Mutating a minibinder against a winged helix-turn-helix regulator

The starting design is a 93-residue minibinder that rests its first two helices against a winged helix-turn-helix transcriptional regulator from Actinomycetes. The target sequence may be only one domain of that protein.

Target: MSNQSNEVVVDCARTFAIDHNLTAAQAPQLAAAFKALGDPVRLRLVAMIAANAGDAVCVCDLSEPFELSASTMSHHLKVLREAGLVSHERRGTWVYYRLNDETFTSLSQVLLLRQAVQ

Starting binder: RRRRRRFRSEEEYLRMLFMQLFFDAGEELLDELEEEIRENNPDYDDDEITRQVLEEADERMDDAFRAFRRAYRRGIDVDFENLTFEELEAIAN

The two are predicted to dock like this:
Amino acid sequence: MSNQSNEVVVDCARTFAIDHNLTAAQAPQLAAAFKALGDPVRLRLVAMIAANAGDAVCVCDLSEPFELSASTMSHHLKVLREAGLVSHERRGTWVYYRLNDETFTSLSQVLLLRQAVQ
Amino acid sequence: RRRRRRFRSEEEYLRMLFMQLFFDAGEELLDELEEEIRENNPDYDDDEITRQVLEEADERMDDAFRAFRRAYRRGIDVDFENLTFEELEAIAN
Repeated sequence: MSNQSNEVVVDCARTFAIDHNLTAAQAPQLAAAFKALGDPVRLRLVAMIAANAGDAVCVCDLSEPFELSASTMSHHLKVLREAGLVSHERRGTWVYYRLNDETFTSLSQVLLLRQAVQ
Repeated sequence: RRRRRRFRSEEEYLRMLFMQLFFDAGEELLDELEEEIRENNPDYDDDEITRQVLEEADERMDDAFRAFRRAYRRGIDVDFENLTFEELEAIAN
């Protein structure tokens, strides 16, 4: 029994759209990703990670330009991770973040709102 | 290589080190607080839940940071990254 759990349907590793069609099943996850990006701090965090040429960025570097508490930083990063926009890994003591490229590809395709030339 | 990077003080460095070492404990704290606050306040919307979670988490993490700072400055030789906040406070007292 899936618990609305839509766990099988909503996999952050899945690409949302092979084309630009938006189905009722895909809309909730895509909306959650846009909602997560709808915050100035989180948008800047994503931009900082993206600027690192697809490599992972240490949380210490992500925190540097902000004067936010540890709990607030953890909250923002958790929101991005749960929305499927980033993933993290521990390398020794340090935690690193990177973008989930497939998720951003799907978002980009929705924002174009049109087919490529056919 | 030995540079503390952008850190202007030991306090700033220790706060960053604390955040890294206790990253998993911090996320667990946020999850636990959210669950507790939602259960106790079923009429709160998501924004109010988040505000209350962060307010409580800030207090809890400040207490844990002070315990970490005491243990660190005393040279207590433990594997900090596998401690709960409760274990950390017990060791630092």

Binder helix 1 runs from the target's Cys60 and Ser63, past the strands bearing His88, Trp94, Val95 and Tyr97, to Lys78 and Arg81. Helix 2 meets the target's Ser69, Ser71, Thr72 and His75. Every structure and effect on binding described here is predicted by computation, not measured. Each candidate is made from, and compared with, the best design so far, called the reference.

1. The pair R5Y and D58H is computed to be unfavorable. In a binder loop, Arg5 only grazes the target's Asp61, whereas Tyr5 rests against Glu64. On helix 2, Asp58 hydrogen-bonds to the target's Ser69 and Ser71, which His58 merely brushes. Losing those bonds is a plausible cost, although the two mutations cannot be separated. The starting design remains the reference.

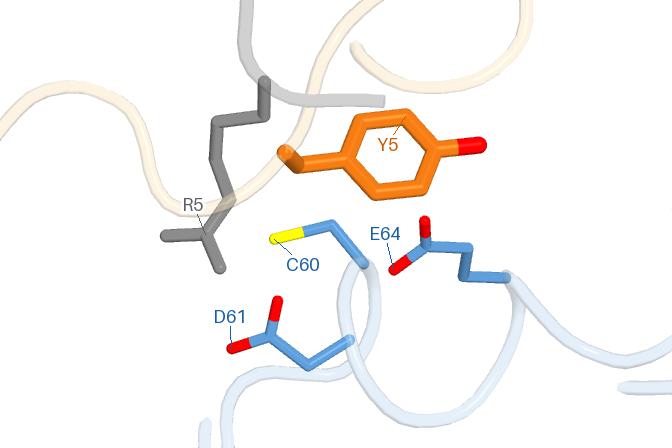
R5Y near the target's Cys60, Asp61 and Glu64, with the old side chain gray, the new one orange and target residues blue. Throughout, dashed lines are the polar contacts of just the one model drawn; only those that persist from model to model count as bonds in the text.

2. F23H, on helix 1, is computed to be favorable. Phe23 lies against the target's His88, Val95 and Tyr97. His23 keeps these neighbors and adds a hydrogen bond to Tyr97, which suggests that this partly polar surface suits a ring that can both pack and bond. Elsewhere, binder Met19 reaches the target's Ser63 and binder Met61 reaches Ala70. This candidate becomes the reference.

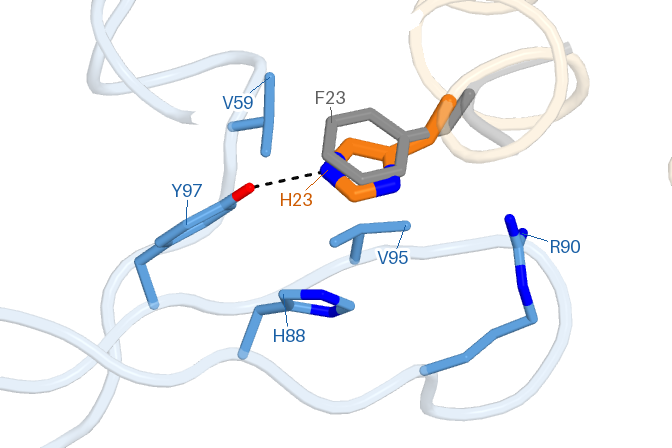
F23H among the target's Val59, His88, Arg90, Val95 and Tyr97.

3. With R2P, predicted binding is essentially unchanged. Arg2, in the binder's opening loop, has no lasting contact, while Pro2 settles against the target's Cys58, Cys60 and Trp94. Binder Arg5 also gains a salt bridge to the target's Glu64. These additions bring no evident benefit, and the mutation is not kept.

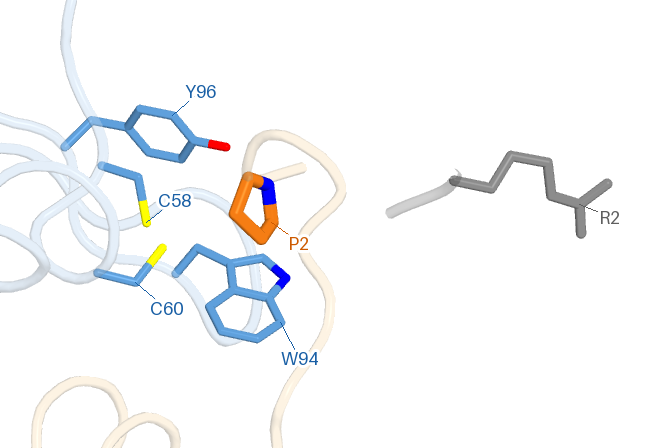
R2P by the target's Cys58, Cys60, Trp94 and Tyr96, with the old binder overlaid on the new pose.

4. L21F is computed to be neutral. Leucine and phenylalanine at this helix 1 position both lean on the target's Thr93, so the larger ring finds no new partner. The binder's Glu81 loses its salt bridge to the target's Arg90 without an apparent net penalty. Leu21 stays.

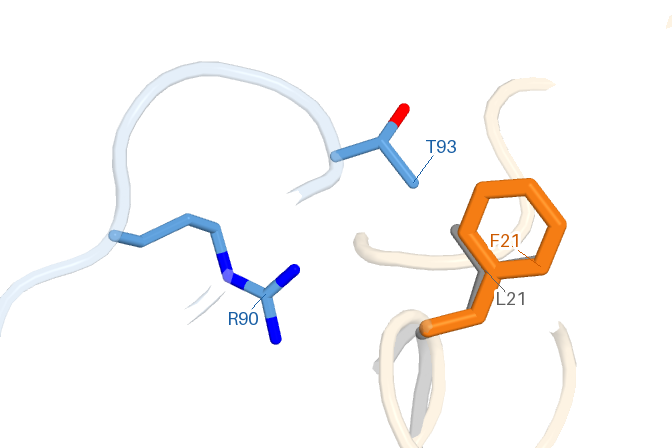
L21F beside the target's Arg90 and Thr93.

5. The computed effect of R6I is negligible. Neither arginine nor isoleucine at this binder loop position engages the target consistently, which probably explains why trading a charge for a hydrocarbon matters so little. The reference stands.

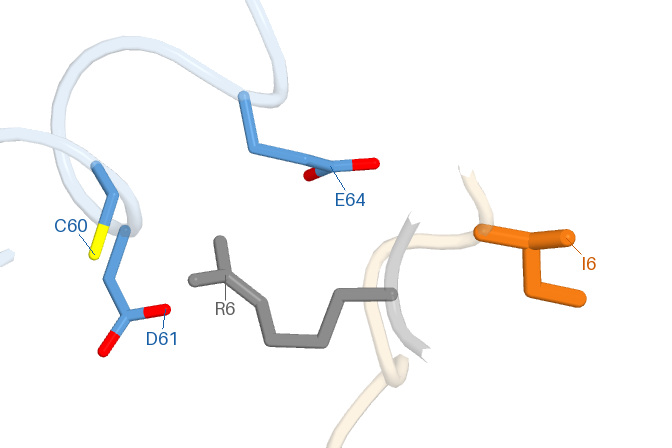
R6I with the target's Cys60, Asp61 and Glu64.

6. Together, Q20G and E56R are computed to be neutral. Gln20, on helix 1, touches the target's Thr93 and Trp94 and hydrogen-bonds to the backbone of Val95. Gly20 retains only a main-chain hydrogen bond with the target's Arg90. The binder's Tyr13 and Leu17 now reach Trp94, and Leu17 also meets Thr93, perhaps compensating. Position 56, on helix 2, has no persistent contact with either charge. Neither mutation is retained.

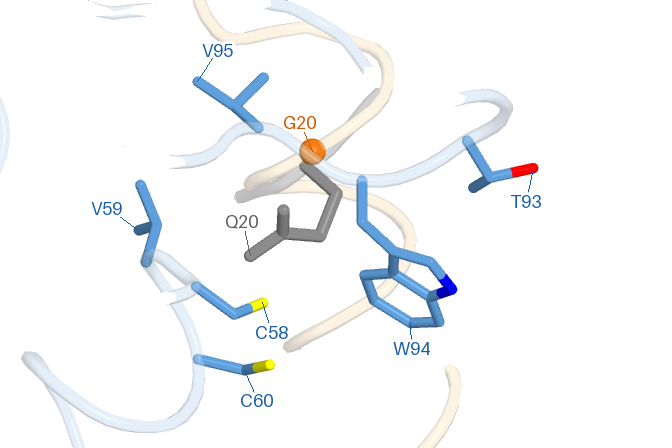
Q20G facing the target's Val59, Cys60, Thr93, Trp94 and Val95.

7. Q20E also leaves predicted binding about level. Glu20 preserves the glutamine's links to the target's Arg90, Trp94 and Val95, gives up Thr93, and adds hydrogen bonds to the backbone of Val59 and Cys60. Backbone NH groups are natural partners for a carboxylate, but the cost of stripping water from its charge may cancel the gain. Gln20 remains in the reference.

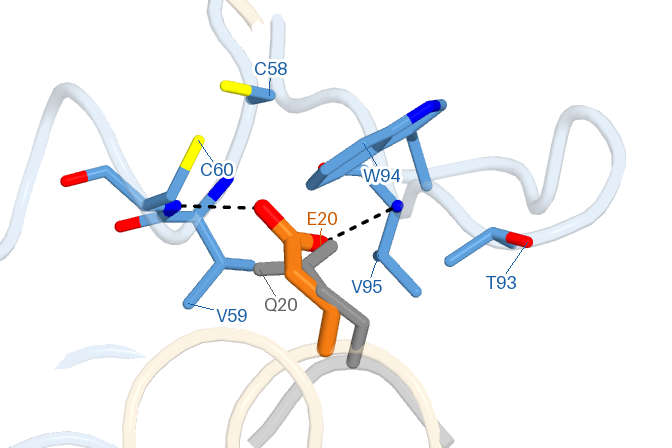
Q20E among the target's Val59, Cys60, Thr93, Trp94 and Val95.

8. The helix 2 combination L54A and M61H is computed to be strongly unfavorable. Leu54 fits against the target's Ser71 and His75, while the short Ala54 loses hold of both. His61 touches the target's Ala70 and Ser71, just as Met61 does. The lost leucine packing is the more visible explanation, but a polar ring replacing methionine could also contribute. Both mutations are discarded.

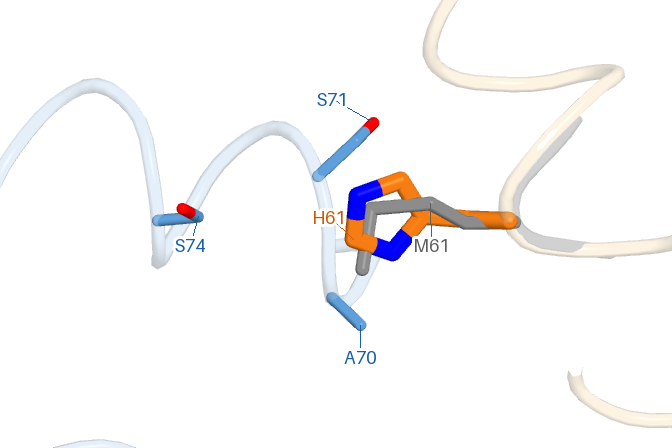
M61H next to the target's Ala70, Ser71 and Ser74.

9. For E27Y, the computation finds little difference. Glu27, on helix 1, contacts the target's Lys78 and forms a salt bridge with Arg81. Tyr27 lies along both basic side chains and hydrogen-bonds to the target's Tyr97 and the backbone of Lys78. These interactions appear to be an even trade for the charge pair, and Glu27 is kept.

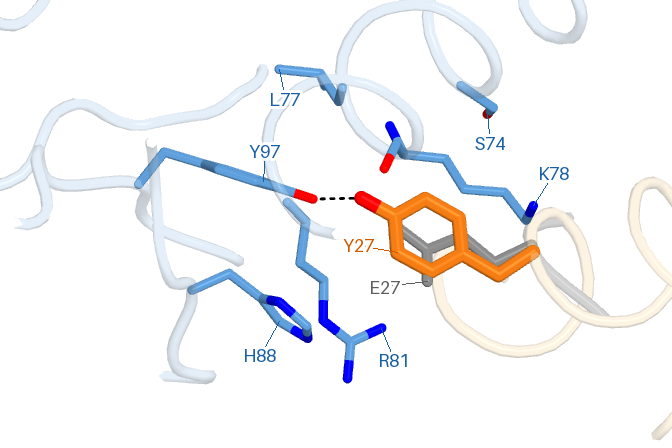
E27Y near the target's Lys78, Arg81, His88 and Tyr97.

10. A large unfavorable effect is computed for L54F with D58V. Phe54 keeps the leucine's contacts with the target's Ser71 and His75 and adds Thr72. Val58, whose side chain cannot hydrogen-bond, gives up the aspartate's bonds to the target's Ser69 and Ser71 and only skims the latter. Helix 1 is affected too, as binder Leu21 leaves the target's Thr93. The lost bonds, the bulkier ring or both may be responsible. The reference is unchanged.

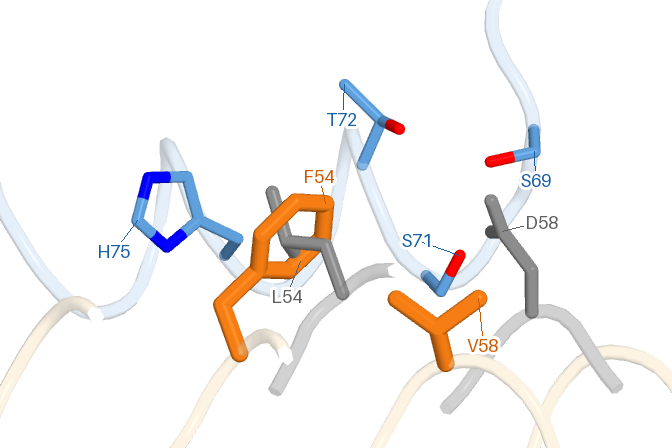
L54F and D58V opposite the target's Ser69, Ser71, Thr72 and His75.

11. T50H is computed to be unfavorable. Both threonine and histidine at this helix 2 position touch the target's His75, so the local contacts do not explain the result. Binder Met19 loses the target's Ser63, but that also happens in neutral candidates. Thr50 stays.

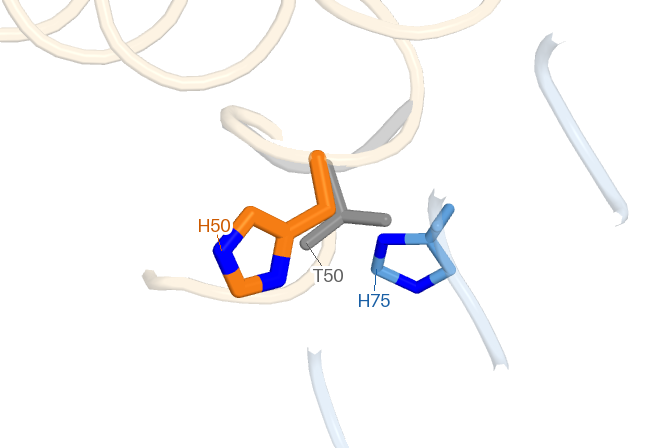
T50H beside the target's His75.

12. D58T has no appreciable computed effect. The threonine hydroxyl preserves the hydrogen bond to the target's Ser71, though the bond to Ser69 disappears. Position 58 therefore seems not to need a negative charge. Since the histidine and valine candidates both lose the Ser71 bond, it may be the one that matters, although each carries a second mutation. The reference keeps Asp58.

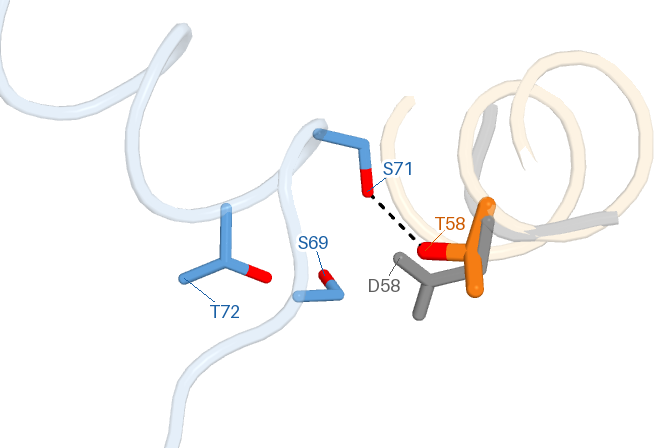
D58T with the target's Ser69, Ser71 and Thr72.

13. L21I is neutral in the computation. Ile21 maintains the leucine's contact with the target's Thr93 and shows a main-chain hydrogen bond with Arg90, while binder Glu81 switches from Arg90 to Thr93. Along with L21F, this suggests that several hydrophobic shapes serve equally well here. The mutation is not adopted.

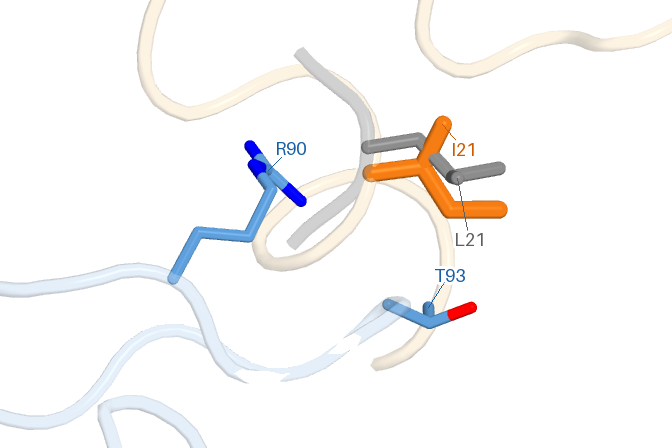
L21I next to the target's Arg90 and Thr93.

14. Made together on helix 1, M16Q and Q20N are computed to be favorable. Met16 touches the target's Cys60 and Trp94; Gln16 keeps Cys60 and hydrogen-bonds to Ser63. The shorter Asn20 gives up the target's Thr93 but preserves the links to Arg90, Trp94 and the Val95 backbone. Binder Tyr13 and Leu17 now meet Trp94, and binder Arg5 meets Cys58. The new hydrogen bond and rearranged packing may both help, but neither mutation can be credited alone. Both enter the reference.

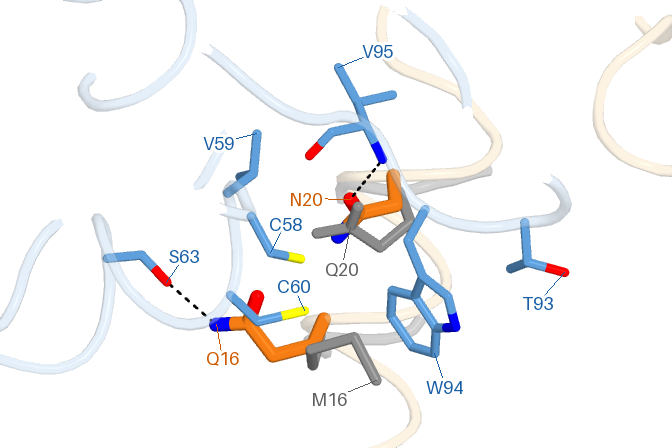
M16Q and Q20N by the target's Cys60, Ser63, Thr93, Trp94 and Val95.

15. R2P combined with G26F is computed to make little difference. On helix 1, Phe26 reaches the target's Ser74 where glycine has no regular partner, but a small polar residue probably offers the ring little. Pro2, like Arg2, makes no lasting contact this time, suggesting that its earlier packing is not dependable. Neither mutation is carried forward.

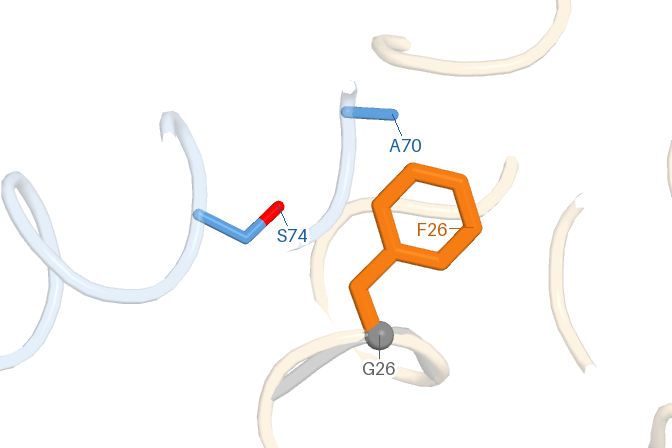
G26F near the target's Ala70 and Ser74.

16. The computed effect of N20E with L21S is unfavorable. Glu20 again adds hydrogen bonds to the backbone of the target's Val59 and Cys60, while Ser21 loses the leucine's contact with Thr93. Binder Gln16 also loses its bond to the target's Ser63, and binder Tyr13 leaves Trp94. Glutamate is tolerated in candidate 7, which casts suspicion on the serine, but there it replaces glutamine and accompanies Met16, so the cause remains uncertain. The reference stands.

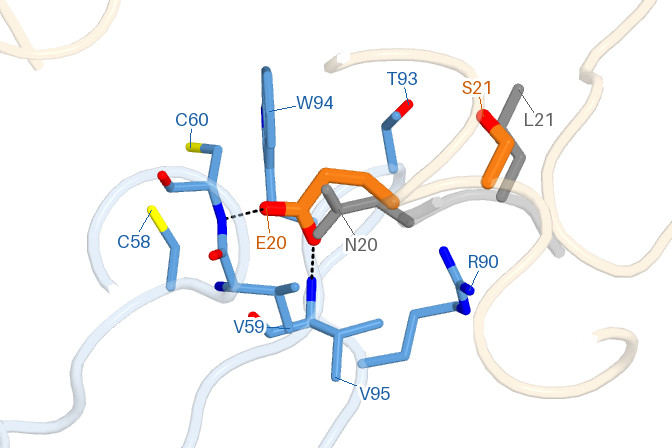
N20E and L21S among the target's Val59, Cys60, Arg90, Thr93, Trp94 and Val95.

The best design overall is candidate 14, carrying M16Q, Q20N and F23H. It is computed to be far more favorable than the starting design, and its interface is predicted with confidence.

Final binder: RRRRRRFRSEEEYLRQLFMNLFHDAGEELLDELEEEIRENNPDYDDDEITRQVLEEADERMDDAFRAFRRAYRRGIDVDFENLTFEELEAIAN

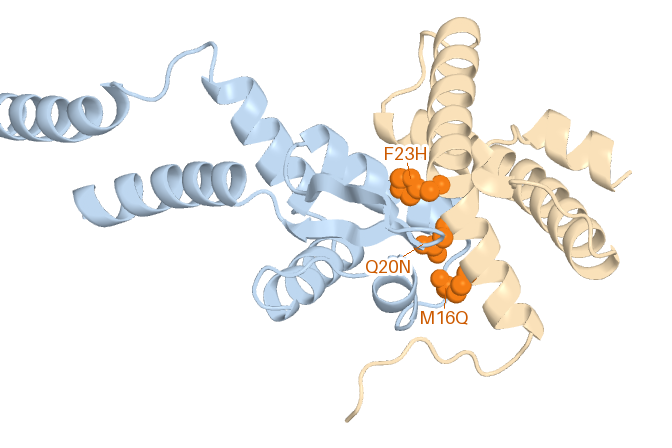
The final complex, with the target pale blue, the binder pale orange and the side chains that differ from the start as orange spheres.

For this target, the predictions favor an interface that combines packing with well-placed polar groups. On binder helix 1, the clearest preference is for histidine at 23, a ring that covers the target's His88 and Val95 and bonds to Tyr97. Glutamine at 16 and asparagine at 20 are favored as a pair, bonding to the target's Ser63 and Val95 backbone. Position 21 accepts leucine, isoleucine or phenylalanine against the target's Thr93, and position 27 accepts glutamate or tyrosine beside Arg81. Binder Met19, Leu30 and Asp31 also contribute contacts, but their preferences are untested.

On helix 2, the predictions favor keeping threonine at 50 and leucine at 54 against the target's His75, a small hydrogen-bonding side chain at 58 for Ser71, and methionine at 61 beside Ala70. They argue against histidine at 50 and, on the weaker evidence of paired mutations, against shrinking or enlarging Leu54, removing the hydrogen bonding at 58, or placing histidine at 61 or serine at 21. Extra contacts from positions 2 and 26 bring no predicted gain.